The target is a RING-type E3 ubiquitin transferase from Pentapetalae, or possibly one domain of it.

Target sequence: MAKTRSIFSESITRVVTKKAMKKELLRLVKVIIDDEDYSIETIVDAEEILRALKLLQLNKSLFSFKLQDILLSCPEEFRCPLSKELMTDPVILSSGQTYDRPYIQEWLEAGNRTCPLTQKVLSSQAILTPNHILREMIAQWCKTKGIEFSALVKDEKIVEF

Starting binder: QRYLVRFKDNTPASVPIKFAERLILNGFEDVVARMIPTPNGVRYTIRLRAPSAEDFERFLARQ

Predicted starting complex, target first:
């Protein structure tokens, strides 16, 4: 597993190197376009630059984990016991435990009839009661961190694969 | 656009892992894989964010 230290330490270098790579790629492409007898080495060099740029773009997804680091620092009481992520639609089970609705629904739809934390058997109706107070506390915490709470709401299209 | 990809129950773990790797390589964001216990085994899901539905549909066509 790659260490996060190596990824973060390369971010500034990546930006400077990326600009230089784009400049050289432009030069090589111009040679290919302008000269009918361009060398195979010109092609090979361009291919390597494109491969390096691709790798830098892949590291962009790791660099964008900054928001996820903030979300992981949230108070534990705001975190869903199933997903381990900040809750956006907290609901209370008959066991008294609160979960994020998408994840507890997945748990129940998988055929489980127990509270994940307490293992208590849930009522036959499995009523999910919105925890409005907790939701408001979470939204306020997000505001103090500069996080737009509405952007965290899970409006997902489901794809069966 | 956000998507939840659900794999068939008891799909081998290598399948969703490779799917998640391809998502990351193709520039999709917020890629998170989860394992959900079921009475008879496990179910995997992958959450992701795509720039557009067209980008994700194109990706799916290549899988």
């Amino acid at each position: 597993m790659a260490k996060t230290r190596s990824i973060f330490s390369e971010s500034i270098t990546r930006v400077v190197t990326k600009k230089a790579m784009k400049k050289e790629l432009l030069r090589l492409v111009k040679v290919i376009i302008d000269d009918e007898d361009y060398s195979i080495e010109t092609i090979v060099d361009a291919e390597e630059i494109l491969r390096a740029l691709k790798l830098l773009q892949l590291n962009k997804s790791l660099f964008s984990f900054k928001l996820q680091d903030i979300l992981l620092s949230c108070p534990e009481e705001f975190r869903c016991p199933l997903s381990k992520e900040l809750m956006t639609d907290p609901v209370i089970l008959s066991s008294g435990q609160t979960y994020d609705r998408p994840y507890i629904q997945e748990w129940l739809e998988a055929g489980n009839r127990t509270c994940p934390l307490t293992q208590k058997v849930l009522s036959s109706q499995a009523i999910l009661t919105p925890n409005h107070i907790l939701r408001e506390m979470i939204a306020q915490w997000c505001k103090t961190k500069g996080i737009e709470f509405s952007a965290l709401v899970k409006d997902e299209k489901i794809v069966e694969f | 656009q956000r998507y939840l990809v659900r794999f068939k129950d008891n799909t081998p773990a290598s399948v969703p892992i490779k799917f998640a790797e391809r998502l990351i390589l193709n520039g999709f964001e917020d890629v998170v894989a989860r394992m959900i216990p079921t009475p008879n085994g496990v179910r995997y899901t992958i959450r992701l964010r795509a720039p557009s539905a067209e980008d994700f549909e194109r990706f799916l066509a290549r899988q």

All structures and binding outcomes here are computed predictions, and none has been measured.

## Mutant 1

Ile17, in the binder's first helix, makes no lasting contact with the target. Suppose someone introduces p.Ile17Ala. Is that a predicted upgrade over the starting binder?

Yes, and this mutant becomes the reference, the best design so far. Ala17 only grazes the target's Phe8, but the pose shifts: binder Glu21 forms a salt bridge with target Arg51, and binder Leu25 meets target Leu55. The smaller side chain may let the helix settle differently.

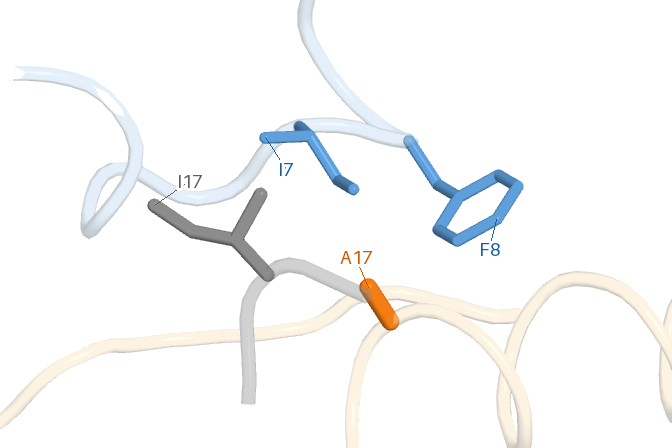
p.Ile17Ala near target Ile7 and Phe8, with the old side chain gray, the new one orange and target residues blue. Each close-up shows one of several predicted models, with close polar atoms joined by dashes; a bond that most other predictions lack is treated as absent in the text.

## Mutant 2

Ile36, on the binder's second strand, rests against the target's Glu106. Which way does predicted affinity move with p.Ile36Leu?

It stays put, and so does the reference. The pose shifts, but leucine still touches Glu106, probably serving equally well because it is just as large and hydrophobic.

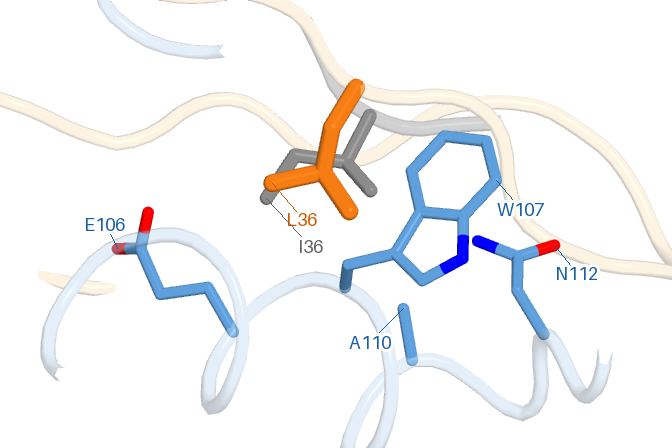
p.Ile36Leu with target Glu106, Trp107, Ala110 and Asn112.

## Mutant 3

Binder Gln1 lies against target Lys157 and hydrogen-bonds to the backbone of target Asp155, while binder Arg43 brushes target Glu109 and Ala110. Is predicted binding worse after p.Gln1Glu and p.Arg43Met?

No, it is about the same, and neither is kept. Glu1 loses the hydrogen bond and only skims Lys157, while Met43 settles against Ala110. The effects may be small or may cancel.

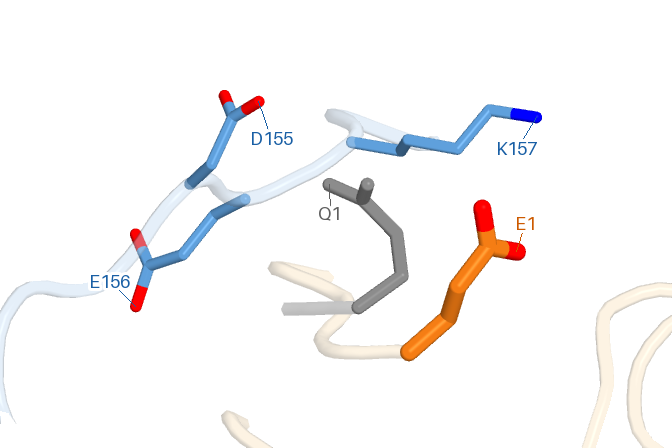
p.Gln1Glu with target Asp155, Glu156 and Lys157.

## Mutant 4

Ala20, in the binder's first helix, touches target Phe8, and the binder's loop residue Asp30 has no regular partner on the target. Would p.Ala20Thr with p.Asp30Gly be a predicted upgrade?

No, more of a wash, so the reference stands. Neither new residue engages the target. The Arg51 and Leu55 contacts gained in mutant 1 disappear too, suggesting that they contribute little.

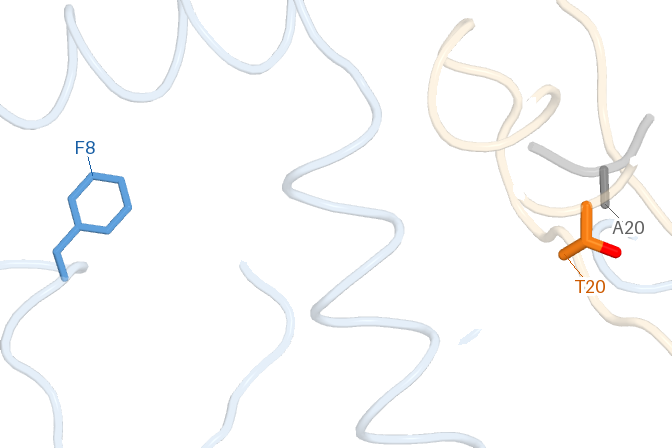
p.Ala20Thr with target Phe8.

## Mutant 5

Leu60, in the binder's second helix, lightly touches the target's Val159 and Phe161. Where does p.Leu60Ile take the computed affinity?

Nowhere, and it is set aside. Ile60 sits more firmly against Phe161 and binder Phe56 reaches Val159, but the contacts with target Arg51 and Leu55 lapse. Reshaping a side chain of the same size seems to add little here.

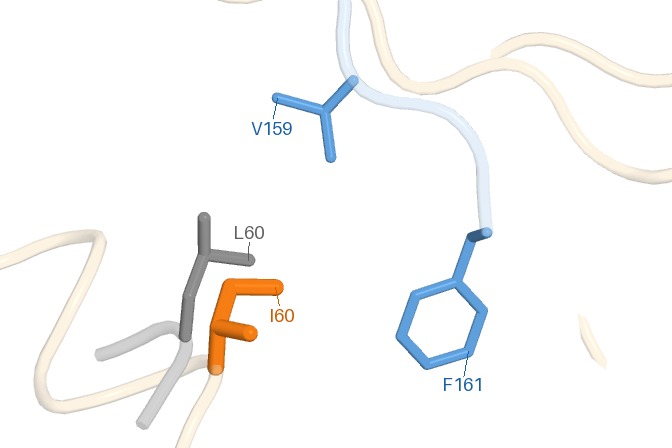
p.Leu60Ile with target Val159 and Phe161.

## Mutant 6

Leu4, on the binder's first strand, shares backbone hydrogen bonds with target Lys157 and Val159 and leans on target Ile158. Binder Phe19 contacts target Phe161. Is this a worse binder, by prediction, after p.Leu4Trp and p.Phe19Asn?

Yes, far worse, and both are dropped. The model cannot place the binder reliably. Tryptophan may crowd the paired strands, and polar asparagine may be a poor partner for Phe161, but the two effects cannot be separated.

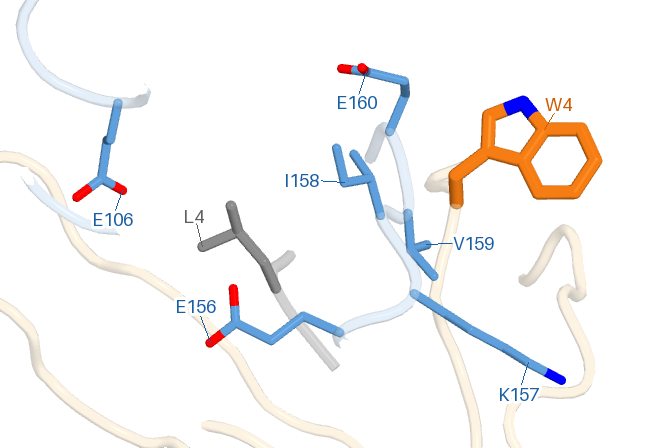
p.Leu4Trp laid onto the reference pose, with target Glu106 and Glu156 through Glu160.

## Mutant 7

Binder Arg2 touches target Lys154 and Glu156 and pairs its backbone with target Lys157, while the binder's loop residue Phe28 makes no consistent contact. Suppose p.Arg2Tyr and p.Phe28Tyr go in together. Is an upgrade predicted?

No, a downgrade, so the reference stays. No dependable pose emerges. Removing a positive charge beside acidic Glu156 is a plausible cause, though an effect of Tyr28 cannot be excluded.

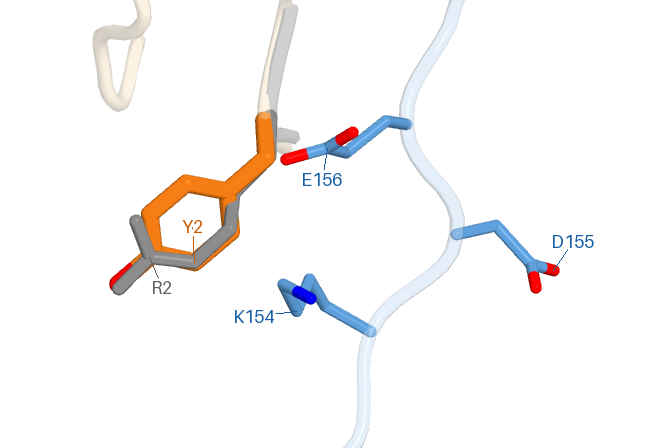
p.Arg2Tyr laid onto the reference pose, with target Lys154, Asp155 and Glu156.

## Mutant 8

Gln1 begins the binder's first strand, contacting target Lys157 and the backbone of target Asp155. In which direction does p.Gln1Ser move predicted affinity?

In neither, and it is not adopted. Ser1 loses both contacts at no evident cost. Together with mutant 3, this suggests that the first side chain matters little.

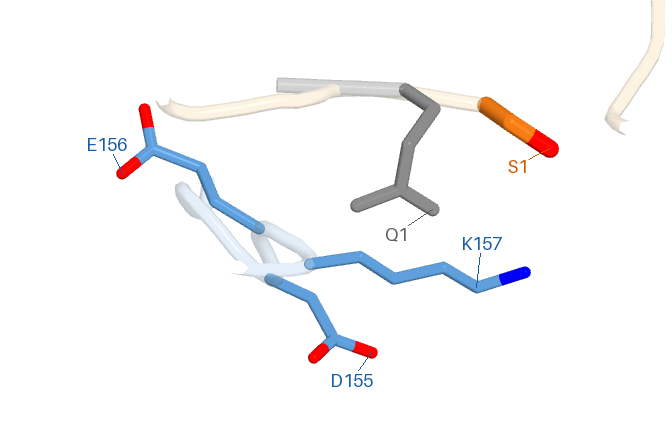
p.Gln1Ser with target Asp155, Glu156 and Lys157.

## Mutant 9

Neither Ser14 in the binder's first helix nor Met35 on its second strand holds a contact with the target. Is modelled binding worse after p.Ser14Arg and p.Met35Glu?

No, it is far better, and this becomes the reference. Glu35 forms a salt bridge and backbone hydrogen bonding with target Arg14, and lies against target Val16. The binder's new Arg14 just reaches target Glu24, and its Lys18 pairs with target Glu48. Anchoring the second strand to this target loop is an appealing explanation, but neither mutation is tested alone.

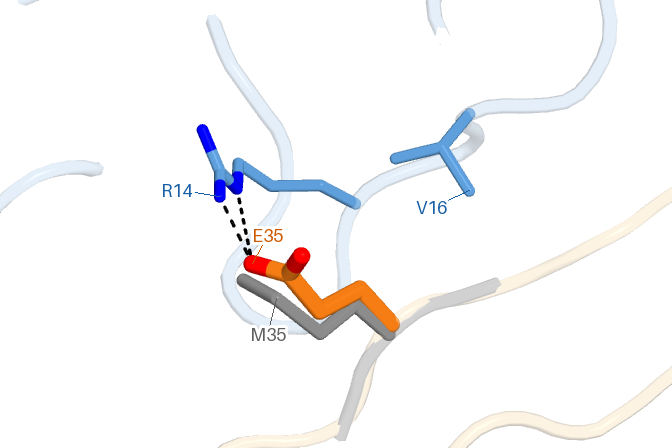
p.Met35Glu with target Arg14 and Val16, the old binder laid onto the new pose.

## Mutant 10

Pro39, in a binder loop, nestles against the target's Gly111. Would swapping in p.Pro39Tyr be a predicted upgrade?

No, a downgrade, and proline stays. Tyr39 finds no stable partner, and binder Glu35 loses touch with target Val16. Compact, rigid proline probably shapes the loop to fit against glycine in a way tyrosine cannot.

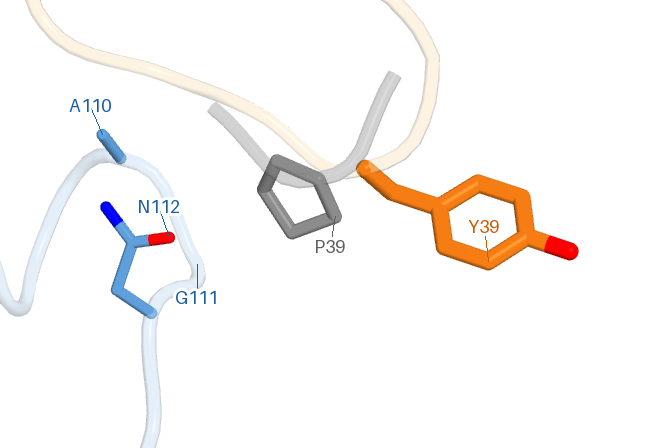
p.Pro39Tyr with target Ala110, Gly111 and Asn112.

## Mutant 11

Binder Arg2 lies along target Glu156 and bonds to the backbone of target Lys157. Leu25, in the binder's first helix, touches target Glu48, Arg51 and Ala52. Which way does predicted affinity go with p.Arg2Phe and p.Leu25Val?

Sharply downward, leaving the reference in place. The prediction settles on no trustworthy pose. As in mutant 7, an aromatic ring replaces Arg2, which casts suspicion on that position, though a second mutation is present both times.

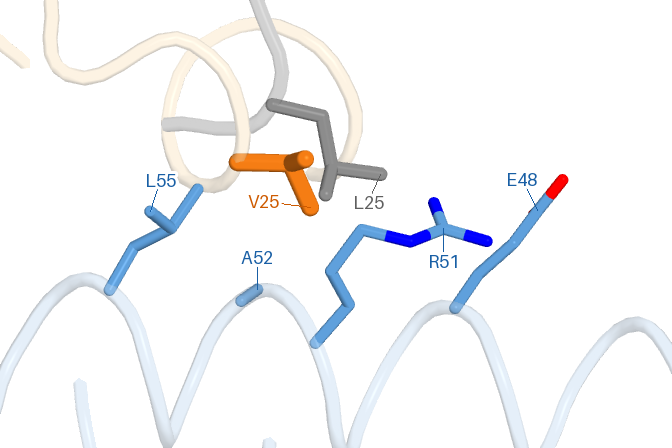
p.Leu25Val laid onto the reference pose, with target Glu48, Arg51, Ala52 and Leu55.

## Mutant 12

Ala13, in the binder's first helix, has no persistent contact with the target. Does p.Ala13Glu make a worse binder in the prediction?

No, a better one, which becomes the reference. Glu13 lies against target Ala20 and forms a salt bridge with target Lys23, so the gain likely comes from a longer, acidic side chain reaching that positive charge. Meanwhile, binder Arg6 takes over from binder Arg47 in pairing with target Glu106.

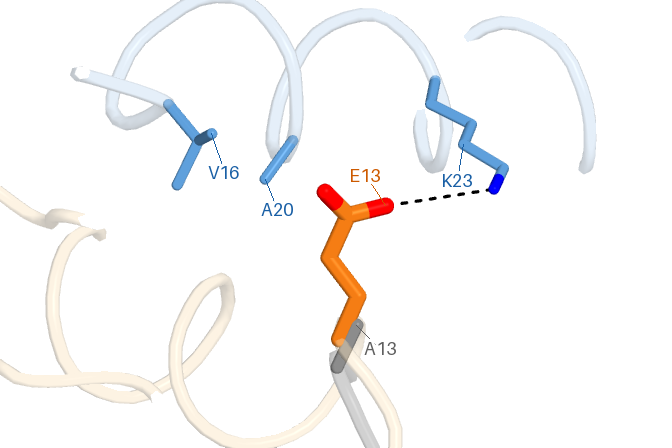
p.Ala13Glu with target Val16, Ala20 and Lys23.

## Mutant 13

On the binder's second strand, Val32 touches target Val15, and Ile36 now contacts target Thr13, Glu106 and Trp107. Suppose someone makes p.Val32Thr and p.Ile36Leu. Is that a computed upgrade?

No, a wash, and neither is carried forward. Thr32 keeps the Val15 contact, presumably because it is shaped like valine. Leu36 adds target Ala110, while the binder's first strand loses some packing.

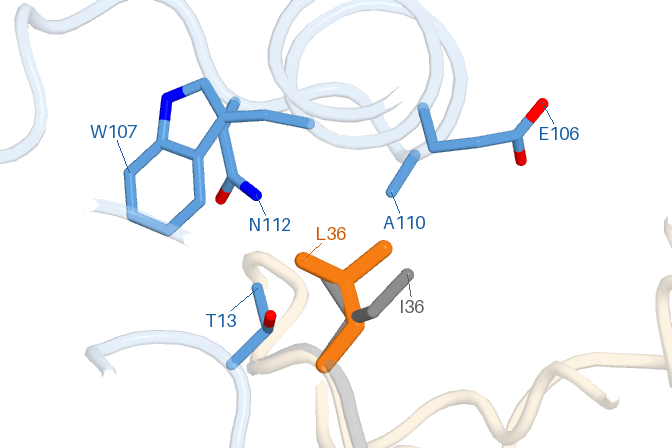
p.Ile36Leu with target Thr13, Glu106, Trp107, Ala110 and Asn112.

## Mutant 14

Binder Ile36 sits among target Thr13, Glu106 and Trp107. How does predicted affinity move with p.Ile36Leu alone on this reference?

It holds level, so isoleucine remains. Leucine again keeps those partners and adds Ala110, while binder Arg14 drifts from target Glu24. The site appears to accept either isomer, and an extra contact need not mean a gain.

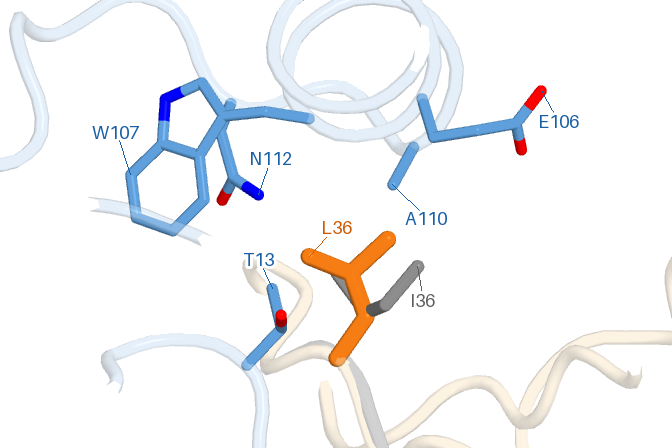
p.Ile36Leu with target Thr13, Glu106, Trp107, Ala110 and Asn112.

## Mutant 15

Glu21, in the binder's first helix, now touches target Met21, Ile49 and the like-charged Glu48. Binder Leu60 only brushes target Val159. Is predicted binding worse after p.Glu21Ala and p.Leu60Phe?

No, it is better, and this is the new reference. Ala21 keeps the Ile49 contact without the charge conflict, and Phe60 spans Val159 and Phe161, offering more hydrophobic surface than isoleucine does in mutant 5. Relieved repulsion, fuller packing or both could be responsible.

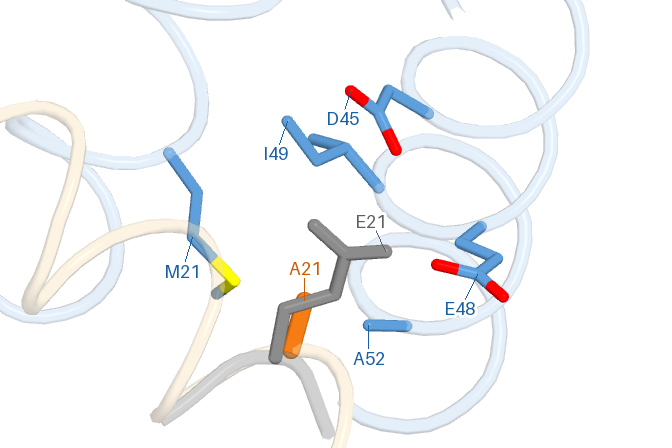
p.Glu21Ala with target Met21, Asp45, Glu48, Ile49 and Ala52.

## Mutant 16

Binder Leu4 touches target Glu106 and Ile158 from within the strand pairing. Binder Arg14 rests on target Glu24, close to the like-charged target Arg27. Would p.Leu4Phe with p.Arg14Asn be a predicted upgrade?

No, a downgrade, and both are discarded. Asn14 still touches Glu24. Phe4 keeps its backbone bonds, but its ring meets target Pro102, Tyr103 and Glu156 instead, and binder Ile36 loses target Thr13 and Glu106. As in mutant 6, a large ring may fit poorly here, although neither mutant isolates it.

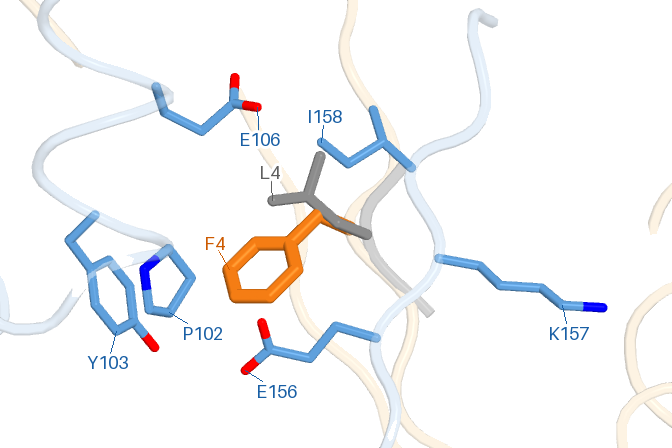
p.Leu4Phe with target Pro102, Tyr103, Glu106 and Glu156 through Ile158.

## Mutant 17

Arg6, on the binder's first strand, forms salt bridges with target Glu106, Glu109 and Glu160, and backbone bonds with target Val159 and Phe161. Which direction does modelled affinity take with p.Arg6Glu?

Downward, so arginine stays. The backbone bonds survive, but the salt bridges vanish and Glu6 sits near Glu109 and Glu160. Trading attraction for repulsion in this acidic patch very likely explains the loss.

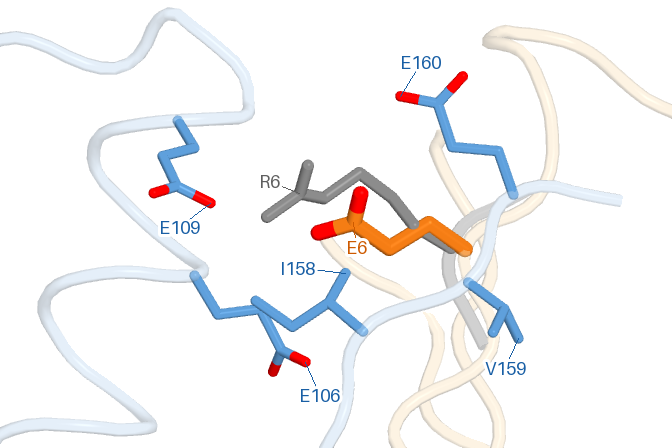
p.Arg6Glu with target Glu106, Glu109 and Ile158 through Glu160.

## Mutant 18

Binder Leu25 lies against the target helix bearing Glu48, Arg51 and Ala52. Is the binder predicted to be worse after p.Leu25Val alone?

No, it is about the same, and the reference is unchanged. Valine keeps the same partners, so a smaller hydrophobic residue seems sufficient. This points to p.Arg2Phe as the trouble in mutant 11, although the reference has changed since then.

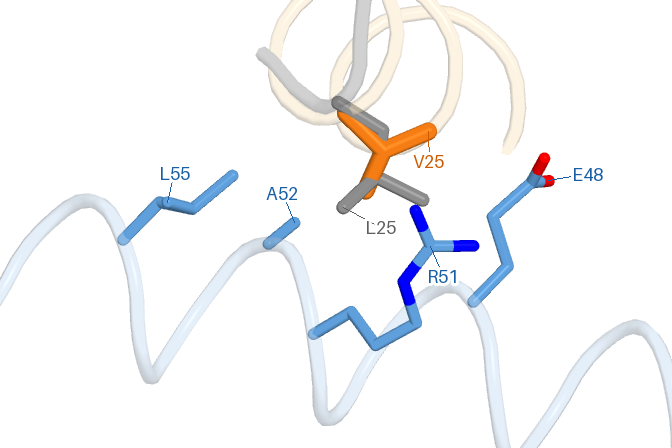
p.Leu25Val with target Glu48, Arg51, Ala52 and Leu55.

## What the predictions favor

The best design overall is mutant 15, predicted to bind far better than the starting binder, with a confidently modelled interface. It carries p.Ala13Glu, p.Ser14Arg, p.Ile17Ala, p.Glu21Ala, p.Met35Glu and p.Leu60Phe.

Final binder: QRYLVRFKDNTPERVPAKFAARLILNGFEDVVAREIPTPNGVRYTIRLRAPSAEDFERFFARQ

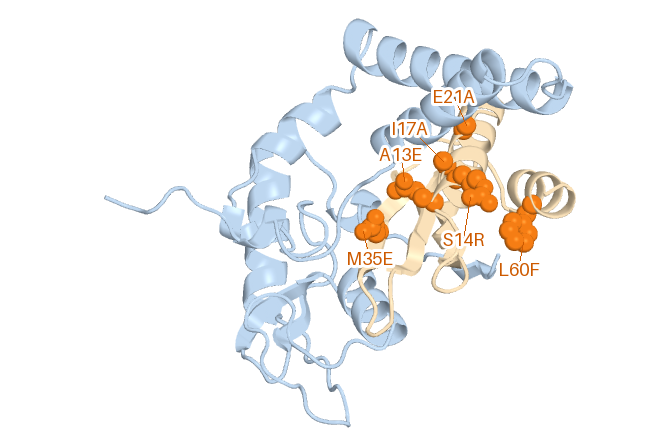
The final complex, with the target pale blue, the binder pale orange and side chains that differ from the start as orange spheres.

The predictions favor a first strand that pairs with the backbone of the target's Lys157 to Phe161. On that strand they favor arginine at position 6 facing the target's glutamates, and probably arginine at 2 and leucine at 4. Binder Phe7, Phe19 and Phe60 gather around target Phe161, though their individual contributions are untested.

On the binder's first helix, they favor glutamate at 13 for target Lys23, small residues at 17 and probably 21, and leucine or valine at 25. Arg14 and Glu35 are supported as a pair, with Glu35 holding the second strand to the target's own Arg14. Position 36 takes isoleucine or leucine against target Trp107, and proline at 39 suits target Gly111. Position 1 is forgiving.

The predictions argue against a negative charge at binder position 6 and tyrosine at 39. Less certainly, since these come with other mutations, they also argue against aromatic rings at 2 or 4, asparagine at 19, and an acidic residue at 21 beside the target's Glu48.